Biochemist: The target is a CGCGG family rSAM-modified RiPP protein from Haloprofundus, and the binder is a 94-residue minibinder.

Target sequence: MTSVTHDEVESITDRVHHNSWSANLEKPQHAADRELVVAQAKDAVEHTASDHHVNLVTHGDHGHPETYLFAELEAAFGNDATWEYVEQCGCGGHVTRVHVQ

Starting binder: HKRLMTKKDIEYLRKELERLYRLIKEAKKKGDKKALRKYIRQMQRLLRYFQKNYGDKDAFYDVIDELDDHAQRMVYRVLSYDTEEELDAFAERL

Structure prediction before any mutation:
């Protein structure tokens, strides 16, 4: 399944997370669609309560998230969140930790 | 009608998730793909059991969200797969 239009993306979670959590963005559909990764990363941040974080685990096929994801996070959440790169997992996914203020 | 998680249920879930994560980590270090698939399937079955038999979503996710970071990430990966085929493919990539 490819992504819907960039205005309507299936949510990565069915709840607002009131503690820190992790979003898996390295499934096969994410490998095929970087735009889906970006859209669901934003959705994951939007479903994270203030004073908590979400680990965005992005598919390694899109390279380091600083090249495509960080600008999108700045545009959407620059006043409401901070983030740092954590590591590349053994599975090849890259971990960006987003702290919601 | 689903029951609420008791303190014993919460402690059991946390301890089992931590135990299974350690076993997964050891199996990955040894390159033991058969053991890796086994423990990942056991983790999924444990998670699905609690989701099916308890109506206490908040307690369930609180346990997961309080795990050590690496264990938490593994649990959310396992939760993200809907079929055993997808889960086995994930295990092969580890």
């Amino acid at each position: 399944m490819t992504s819907v239009t960039h205005d309507e993306v299936e949510s990565i979670t069915d709840r607002v997370h009131h503690n820190s959590w992790s979003a898996n963005l390295e499934k096969p559909q994410h490998a095929a669609d970087r735009e889906l990764v970006v859209a669901q990363a934003k959705d994951a941040v939007e479903h994270t309560a203030s004073d908590h974080h979400v680990n965005l685990v992005t598919h390694g096929d899109h390279g380091h998230p600083e090249t495509y994801l960080f600008a999108e996070l700045e545009a959407a959440f620059g006043n409401d969140a901070t983030w740092e790169y954590v590591e590349q997992c053994g599975c090849g996914g890259h971990v960006t930790r987003v702290h919601v203020q | 009608h689903k029951r609420l998680m008791t303190k014993k249920d919460i402690e059991y879930l946390r301890k089992e998730l931590e135990r299974l994560y350690r076993l997964i980590k050891e199996a990955k270090k040894k390159g033991d793909k058969k053991a890796l698939r086994k423990y990942i399937r056991q983790m999924q079955r444990l998670l699905r059991y609690f989701q099916k038999n308890y109506g206490d979503k908040d307690a369930f996710y609180d346990v997961i969200d309080e795990l050590d970071d690496h264990a938490q990430r593994m649990v959310y990966r396992v939760l993200s797969y809907d079929t055993e085929e997808e889960l086995d493919a994930f295990a092969e990539r580890l």

How does this design sit?

Structural biologist: Mainly through its third and fourth helices. The third meets the target loop around Arg15 and Asn19, while the fourth crosses strands bearing Trp21, Ser22, Asn24 and Asn55. All structures and effects here are computed, not measured. Each variant is built on and compared with the reference, the best design so far.

Biochemist: Which way does Arg93Lys in the binder shift affinity?

Structural biologist: Neither way; predicted affinity is about unchanged. In the fifth helix, arginine grazes target Glu26 and Cys91, and lysine grazes only Cys91, so little seems at stake. Arg93 stays.

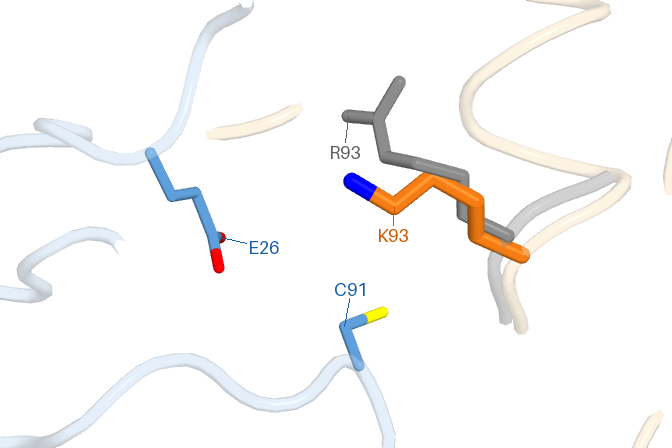
Arg93Lys near target Glu26 and Cys91, with the old side chain gray, the new one orange and target residues blue. These views use one predicted model apiece and draw its polar contacts as dashes; some don't hold up in repeat predictions, and the text doesn't count them.

Biochemist: Do Asp69Tyr and Tyr76Leu together tighten or loosen the complex?

Structural biologist: They loosen the modelled complex. On the reference's fourth helix, Asp69 hydrogen-bonds to target Asn55 and forms a salt bridge with Arg97, while Tyr76 rests against target His17, Trp21 and Ser22. The variant cannot be placed reliably, so its contacts are unknown, and neither mutation can be singled out.

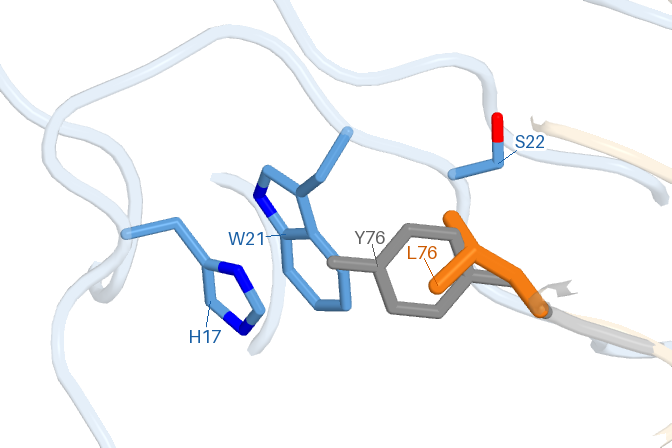
Tyr76Leu overlaid on the earlier pose, beside target His17, Trp21 and Ser22.

Biochemist: Does the Leu94Met variant bind more tightly than the reference?

Structural biologist: Yes, it is predicted to. Leucine at the binder's end hardly reaches target Cys91, whereas methionine packs against it, probably helped by its longer, flexible side chain. Met94 is carried forward.

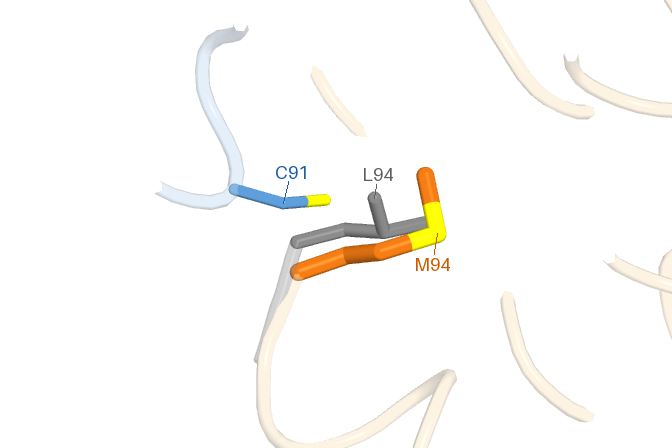
Leu94Met beside target Cys91.

Biochemist: Does Tyr76Met with Ser80Leu improve binding, or is it a liability?

Structural biologist: It's a large predicted liability. The pair removes the ring lying against target His17, Trp21 and Ser22, along with a small fourth-helix serine that hydrogen-bonds to target Asn24. Leucine's side chain cannot make that bond, but with no dependable pose for the variant, the cause is uncertain.

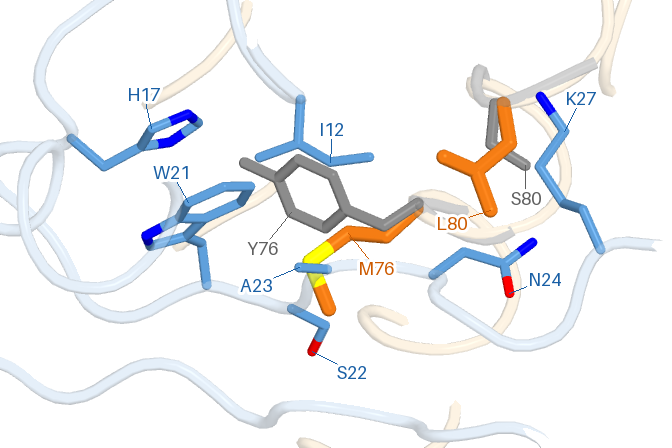
Tyr76Met and Ser80Leu overlaid on the earlier pose, near target Trp21, Ser22, Asn24 and Lys27.

Biochemist: In which direction does Tyr76Phe move affinity?

Structural biologist: Neither; computed affinity stays about level. Phenylalanine keeps the packing against target Trp21 and Ser22, though not His17. Elsewhere, binder Gln72 and Met94 lose contacts, while Tyr81 gains a hydrogen bond to target Asn24. The hydroxyl appears dispensable, but the reference keeps Tyr76.

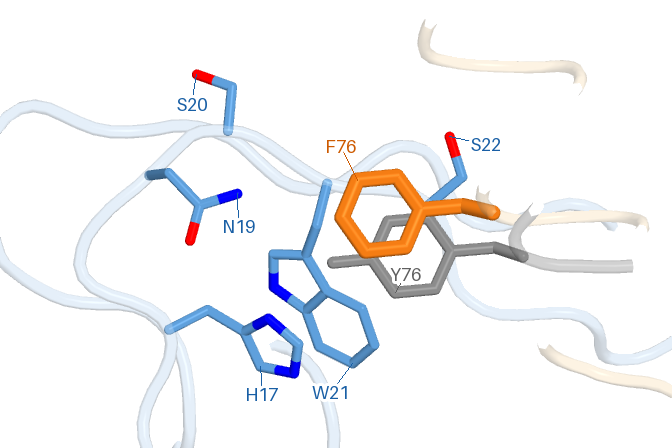
Tyr76Phe beside target His17, Trp21 and Ser22.

Biochemist: Is the complex tighter or looser with Arg73Asn?

Structural biologist: Much looser, in the model. This fourth-helix arginine lies against target Asn55 and pairs with Glu87. Asparagine instead hydrogen-bonds to target Ser22 and Asn55, and binder Asp69 loses its links to target Asn55 and Arg97. The new hydrogen bonds apparently fail to cover those losses.

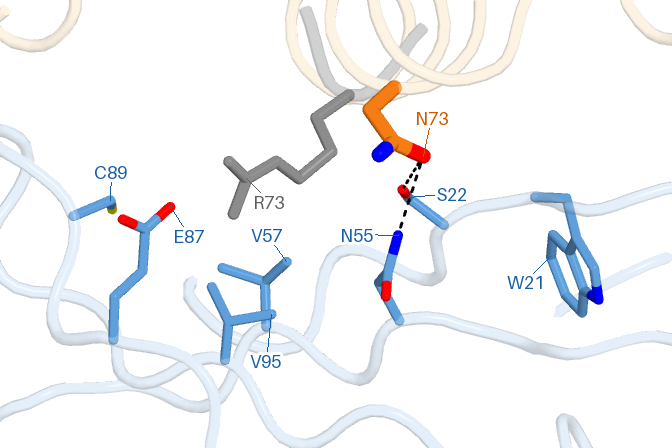
Arg73Asn among target Ser22, Asn55 and Glu87.

Biochemist: Does the variant with Lys57Asn and Tyr76Gln hold the target more tightly?

Structural biologist: No, less tightly, by prediction. Position 57, on the third helix, loses its salt bridge to target Asp14. Gln76 still meets target Trp21 and adds hydrogen bonds to Ser22, Asn55 and the Ser20 backbone. However, the binder shifts, and its Asp58 parts from target Arg15. Either mutation could be responsible.

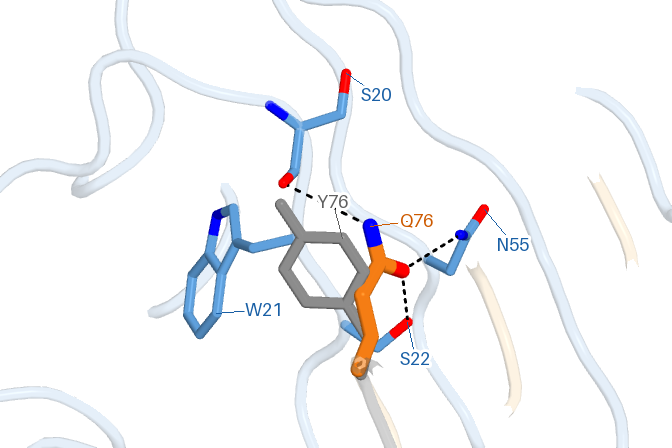
Tyr76Gln near target Ser20, Trp21, Ser22 and Asn55, with the old binder overlaid on the new pose.

Biochemist: Are Lys57Phe and Tyr76Glu a help or a liability?

Structural biologist: Together, a severe liability for predicted binding. Phe57 finds no lasting partner, the pose shifts, and the salt bridges to target Asp14 and Arg15 disappear. Glu76 touches target Trp21 and hydrogen-bonds to Ser22 and Asn55. Partly burying a charge where a ring sat may be costly, though this pair doesn't isolate that.

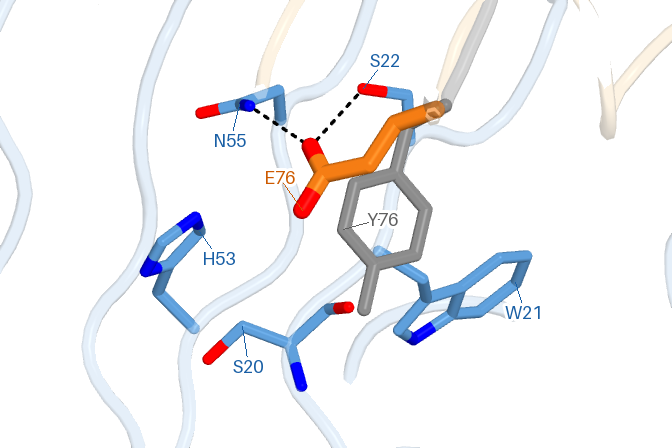
Tyr76Glu near target Trp21, Ser22 and Asn55, with the old binder overlaid on the new pose.

Biochemist: Which way does Asp65Glu send affinity?

Structural biologist: Upward; predicted affinity rises. On the third helix, the reference's aspartate rests only against target Asn19. Glutamate also reaches Ser20 and Trp21 and hydrogen-bonds to His17. The charge is the same, so the extra methylene's reach probably explains the gain. Glu65 joins the reference.

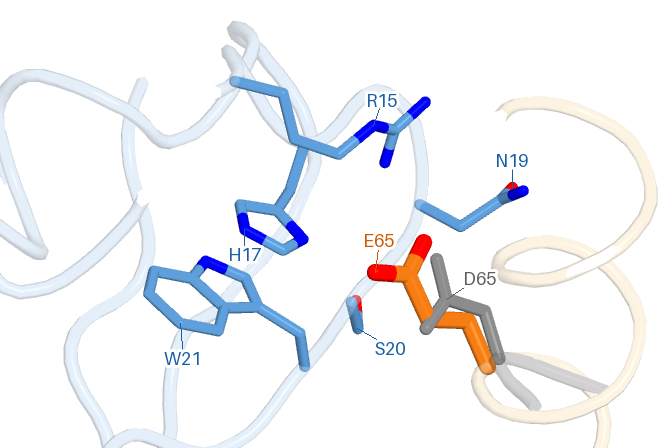
Asp65Glu beside target His17, Asn19, Ser20 and Trp21.

Biochemist: Does Asp58Gln with Glu65Asp tighten or loosen things?

Structural biologist: It greatly loosens the modelled complex. Position 65 falls back to touching target Asn19 alone, and position 58, on the same helix, trades its salt bridge with target Arg15 for a faint brush with Asn19. Undoing the previous gain likely explains part of the drop, and the lost charge may add to it.

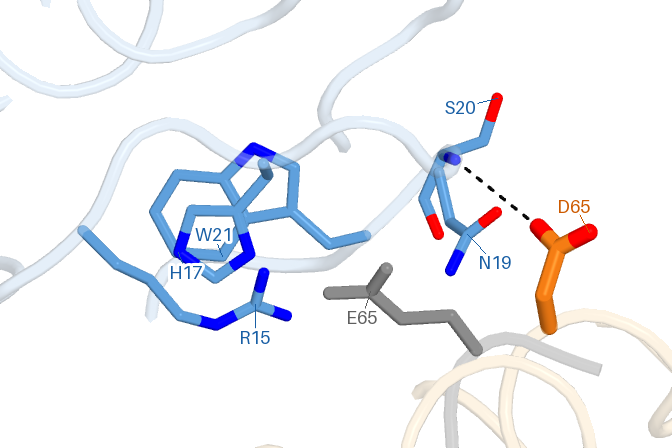
Glu65Asp beside target Arg15, His17 and Asn19.

Biochemist: With His70Arg and Gln72Asn, is binding tighter than in the reference?

Structural biologist: Yes, predicted binding is tighter. Both sit on the fourth helix. Histidine scarcely meets target Glu87, whereas the longer, positive arginine forms a salt bridge with it. Asn72 keeps the hydrogen bond to target Ser22 but gives up Ser20 and Trp21. Binder Glu65 switches its hydrogen bond from target His17 to the Ser20 backbone, and the bridges to target Asp14 and Arg15 are lost. Both mutations are carried forward and share the credit.

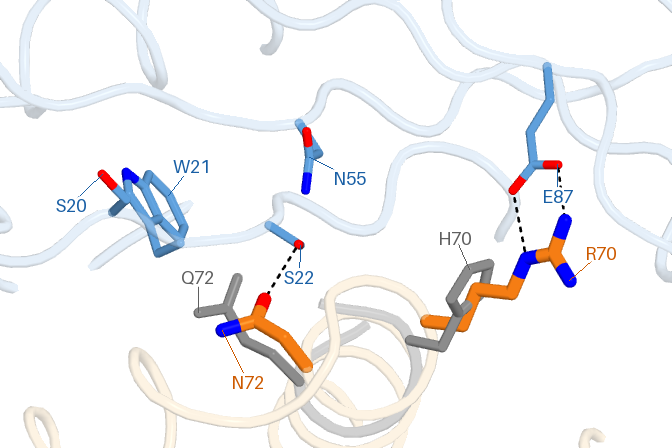
His70Arg and Gln72Asn near target Ser20, Trp21, Ser22 and Glu87.

Biochemist: Does Tyr76Phe with Tyr81Arg improve binding or harm it?

Structural biologist: It harms computed binding badly. Phe76 still lies against target Trp21 and Ser22. In the loop after the fourth helix, Tyr81 hydrogen-bonds to target Asn24 and leans on Lys27; arginine exchanges both for a salt bridge with Glu26. Tyr76Phe alone is neutral in an earlier reference, so suspicion falls on Arg81.

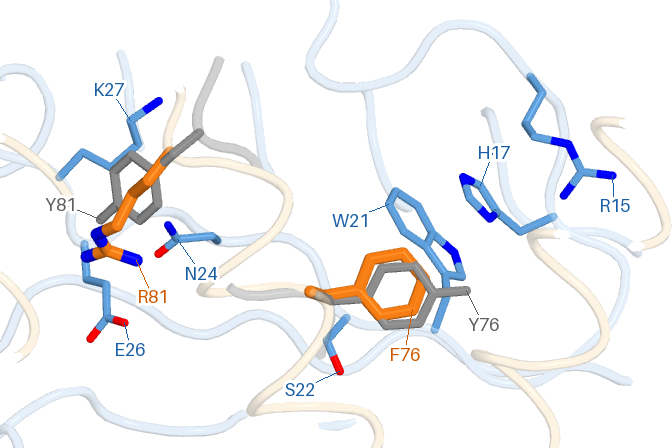
Tyr76Phe and Tyr81Arg near target Trp21, Asn24, Glu26 and Lys27.

Biochemist: Where does affinity go with Arg73Leu and Tyr76Val?

Structural biologist: Sharply downward, in the prediction. Leu73 touches target Val57 in place of Ser22, Asn55, Val95 and Glu87, and Val76 keeps target Ser22 but loses Trp21. The binder shifts, perhaps because two central side chains shrink at once.

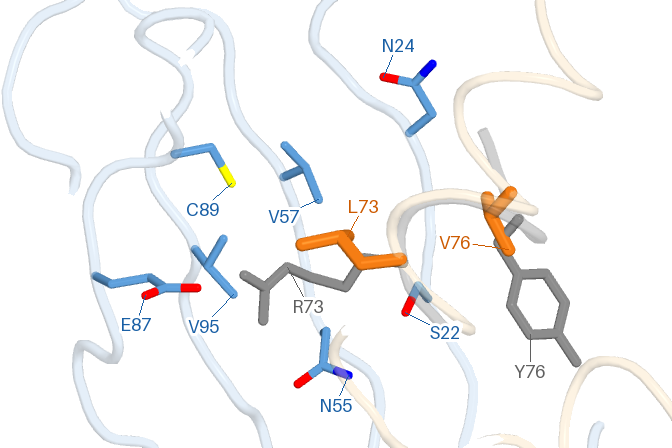
Arg73Leu and Tyr76Val among target Ser22, Asn55, Val57 and Val95.

Biochemist: Does Arg70Trp tighten or loosen the complex?

Structural biologist: It loosens the computed complex. The salt bridge to target Glu87 goes, and tryptophan makes no stable contact in return. Binder Asp69 also ends up near Glu87, like charge beside like. That suggests a positive charge is useful at position 70.

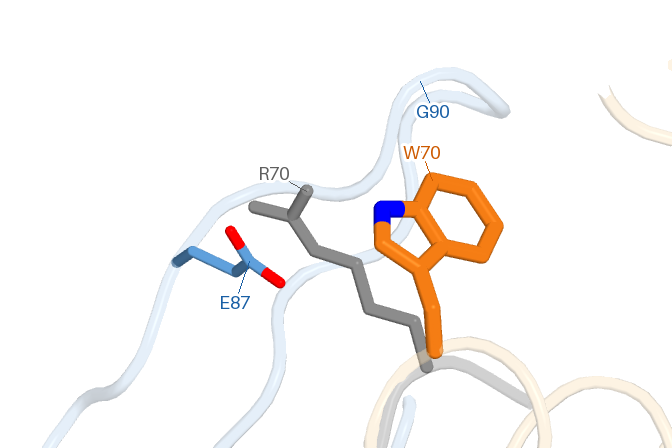
Arg70Trp near target Glu87 and Gly90.

Biochemist: Does the Tyr81His variant bind more tightly?

Structural biologist: No, it is expected to bind less tightly. Histidine only skims target Asn24 and Lys27, where tyrosine supplies a hydrogen bond and packing. The smaller ring probably falls short.

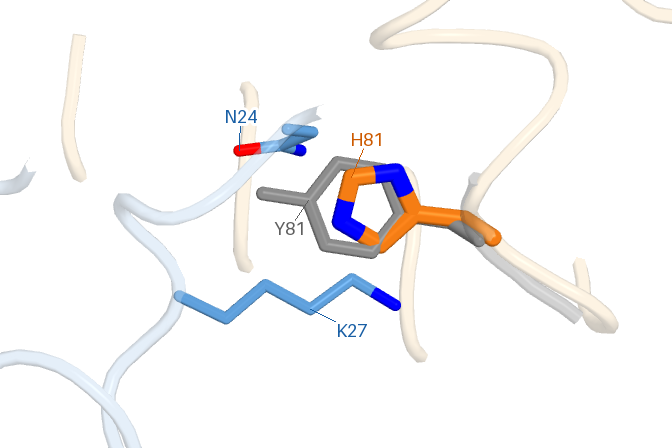
Tyr81His beside target Asn24 and Lys27.

Biochemist: Is Tyr81Leu an improvement or a liability?

Structural biologist: A major liability, in the model. Leucine holds neither target Asn24 nor Lys27, and binder Arg93 loses its packing against target Pro28. Hydrophobicity alone seems no substitute for tyrosine's long ring and polar tip.

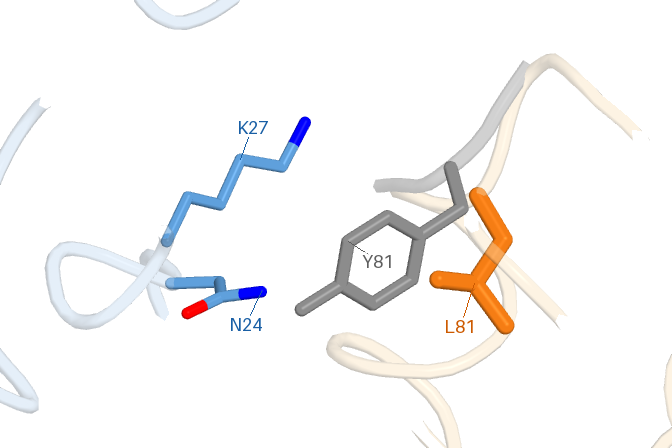
Tyr81Leu beside target Asn24 and Lys27.

Biochemist: How does Arg77Tyr shift affinity?

Structural biologist: Downward; predicted affinity drops. This fourth-helix arginine forms a salt bridge with target Glu26. Tyrosine hydrogen-bonds to Glu26 and packs against it, Asn24 and Val57. The charge pairing appears to be worth more than the added packing.

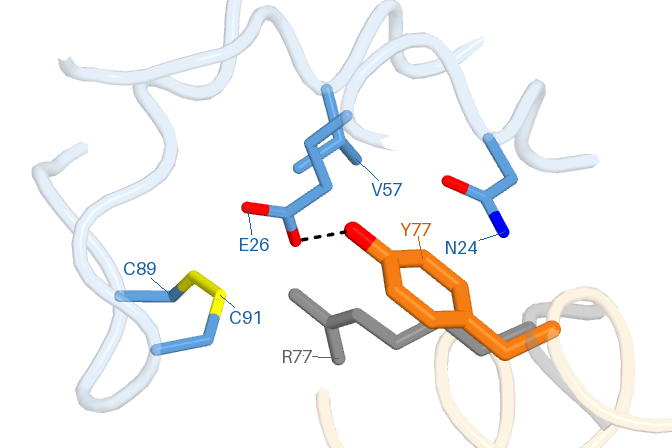
Arg77Tyr among target Asn24, Glu26 and Val57.

Biochemist: Does Arg73Ile make the complex tighter or looser?

Structural biologist: Neither; the modelled complex is about as tight. Isoleucine retains the packing against target Ser22, Asn55 and Val95. It loses the bridge to Glu87, but also removes a positive charge from beside target Arg97, and those effects may offset each other. The reference keeps Arg73.

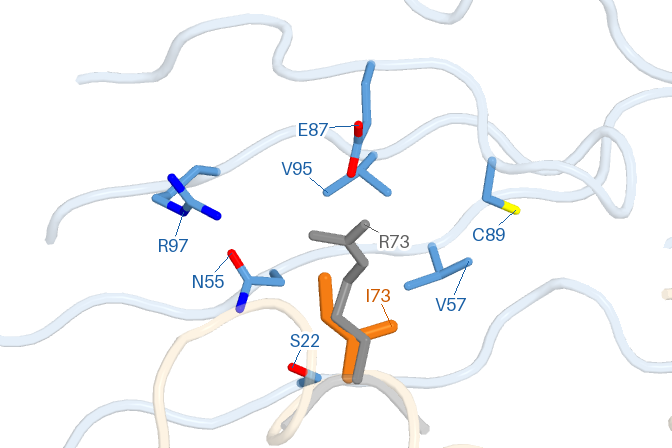
Arg73Ile among target Ser22, Asn55, Glu87, Val95 and Arg97.

Biochemist: Does Arg73Lys bind more tightly than the reference?

Structural biologist: No, far less tightly, by prediction. Lysine keeps the bridge to target Glu87 and the contacts with Ser22 and Val95, but no longer packs against Asn55. Binder Asp62 also loses its hydrogen bond to target Asn19, and binder Asp69 sits near target Glu87. Arginine and isoleucine both pack against Asn55, unlike asparagine, leucine and lysine, so that fit may matter more than charge.

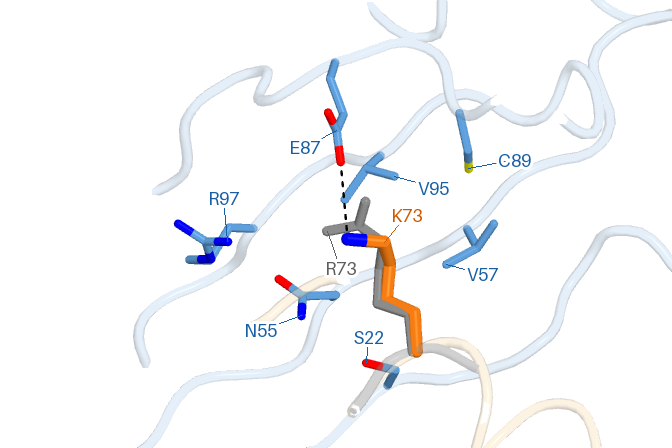
Arg73Lys among target Ser22, Asn55, Glu87 and Val95.

Biochemist: Which design comes out best overall?

Structural biologist: The one carrying Asp65Glu, His70Arg, Gln72Asn and Leu94Met. It is predicted to bind far better than the start, with a confidently modelled interface.

Final binder: HKRLMTKKDIEYLRKELERLYRLIKEAKKKGDKKALRKYIRQMQRLLRYFQKNYGDKDAFYDVIEELDDRANRMVYRVLSYDTEEELDAFAERM

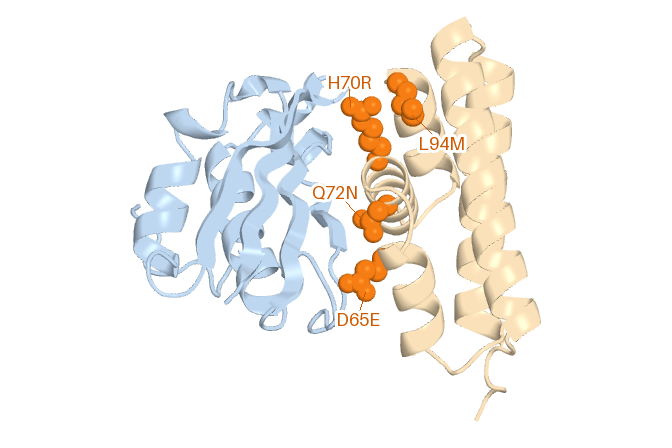
The final complex, with the target pale blue, the binder pale orange and side chains that differ from the start as orange spheres.

Biochemist: So what does this target want from a binder?

Structural biologist: The predictions favor a helix fitted closely across its strands. Binder position 73 does best with arginine or isoleucine packed against target Ser22, Asn55 and Val95. Position 76 suits an aromatic ring against target Trp21, although its nonaromatic replacements all come with a second mutation. Around these, the predictions favor Glu65 reaching the target's Asn19 loop, Arg70 and Arg77 facing target Glu87 and Glu26 respectively, and Tyr81 spanning target Asn24 and Lys27.

Binder Asp69, Asn72 and Ser80 supply hydrogen bonds, but none is varied alone. Met94 helps when introduced, though its packing against target Cys91 does not persist in the final interface. The changes to avoid are lysine or asparagine at 73, smaller side chains at 81, aromatics in place of the arginines at 70 and 77, and probably loss of the ring at 76.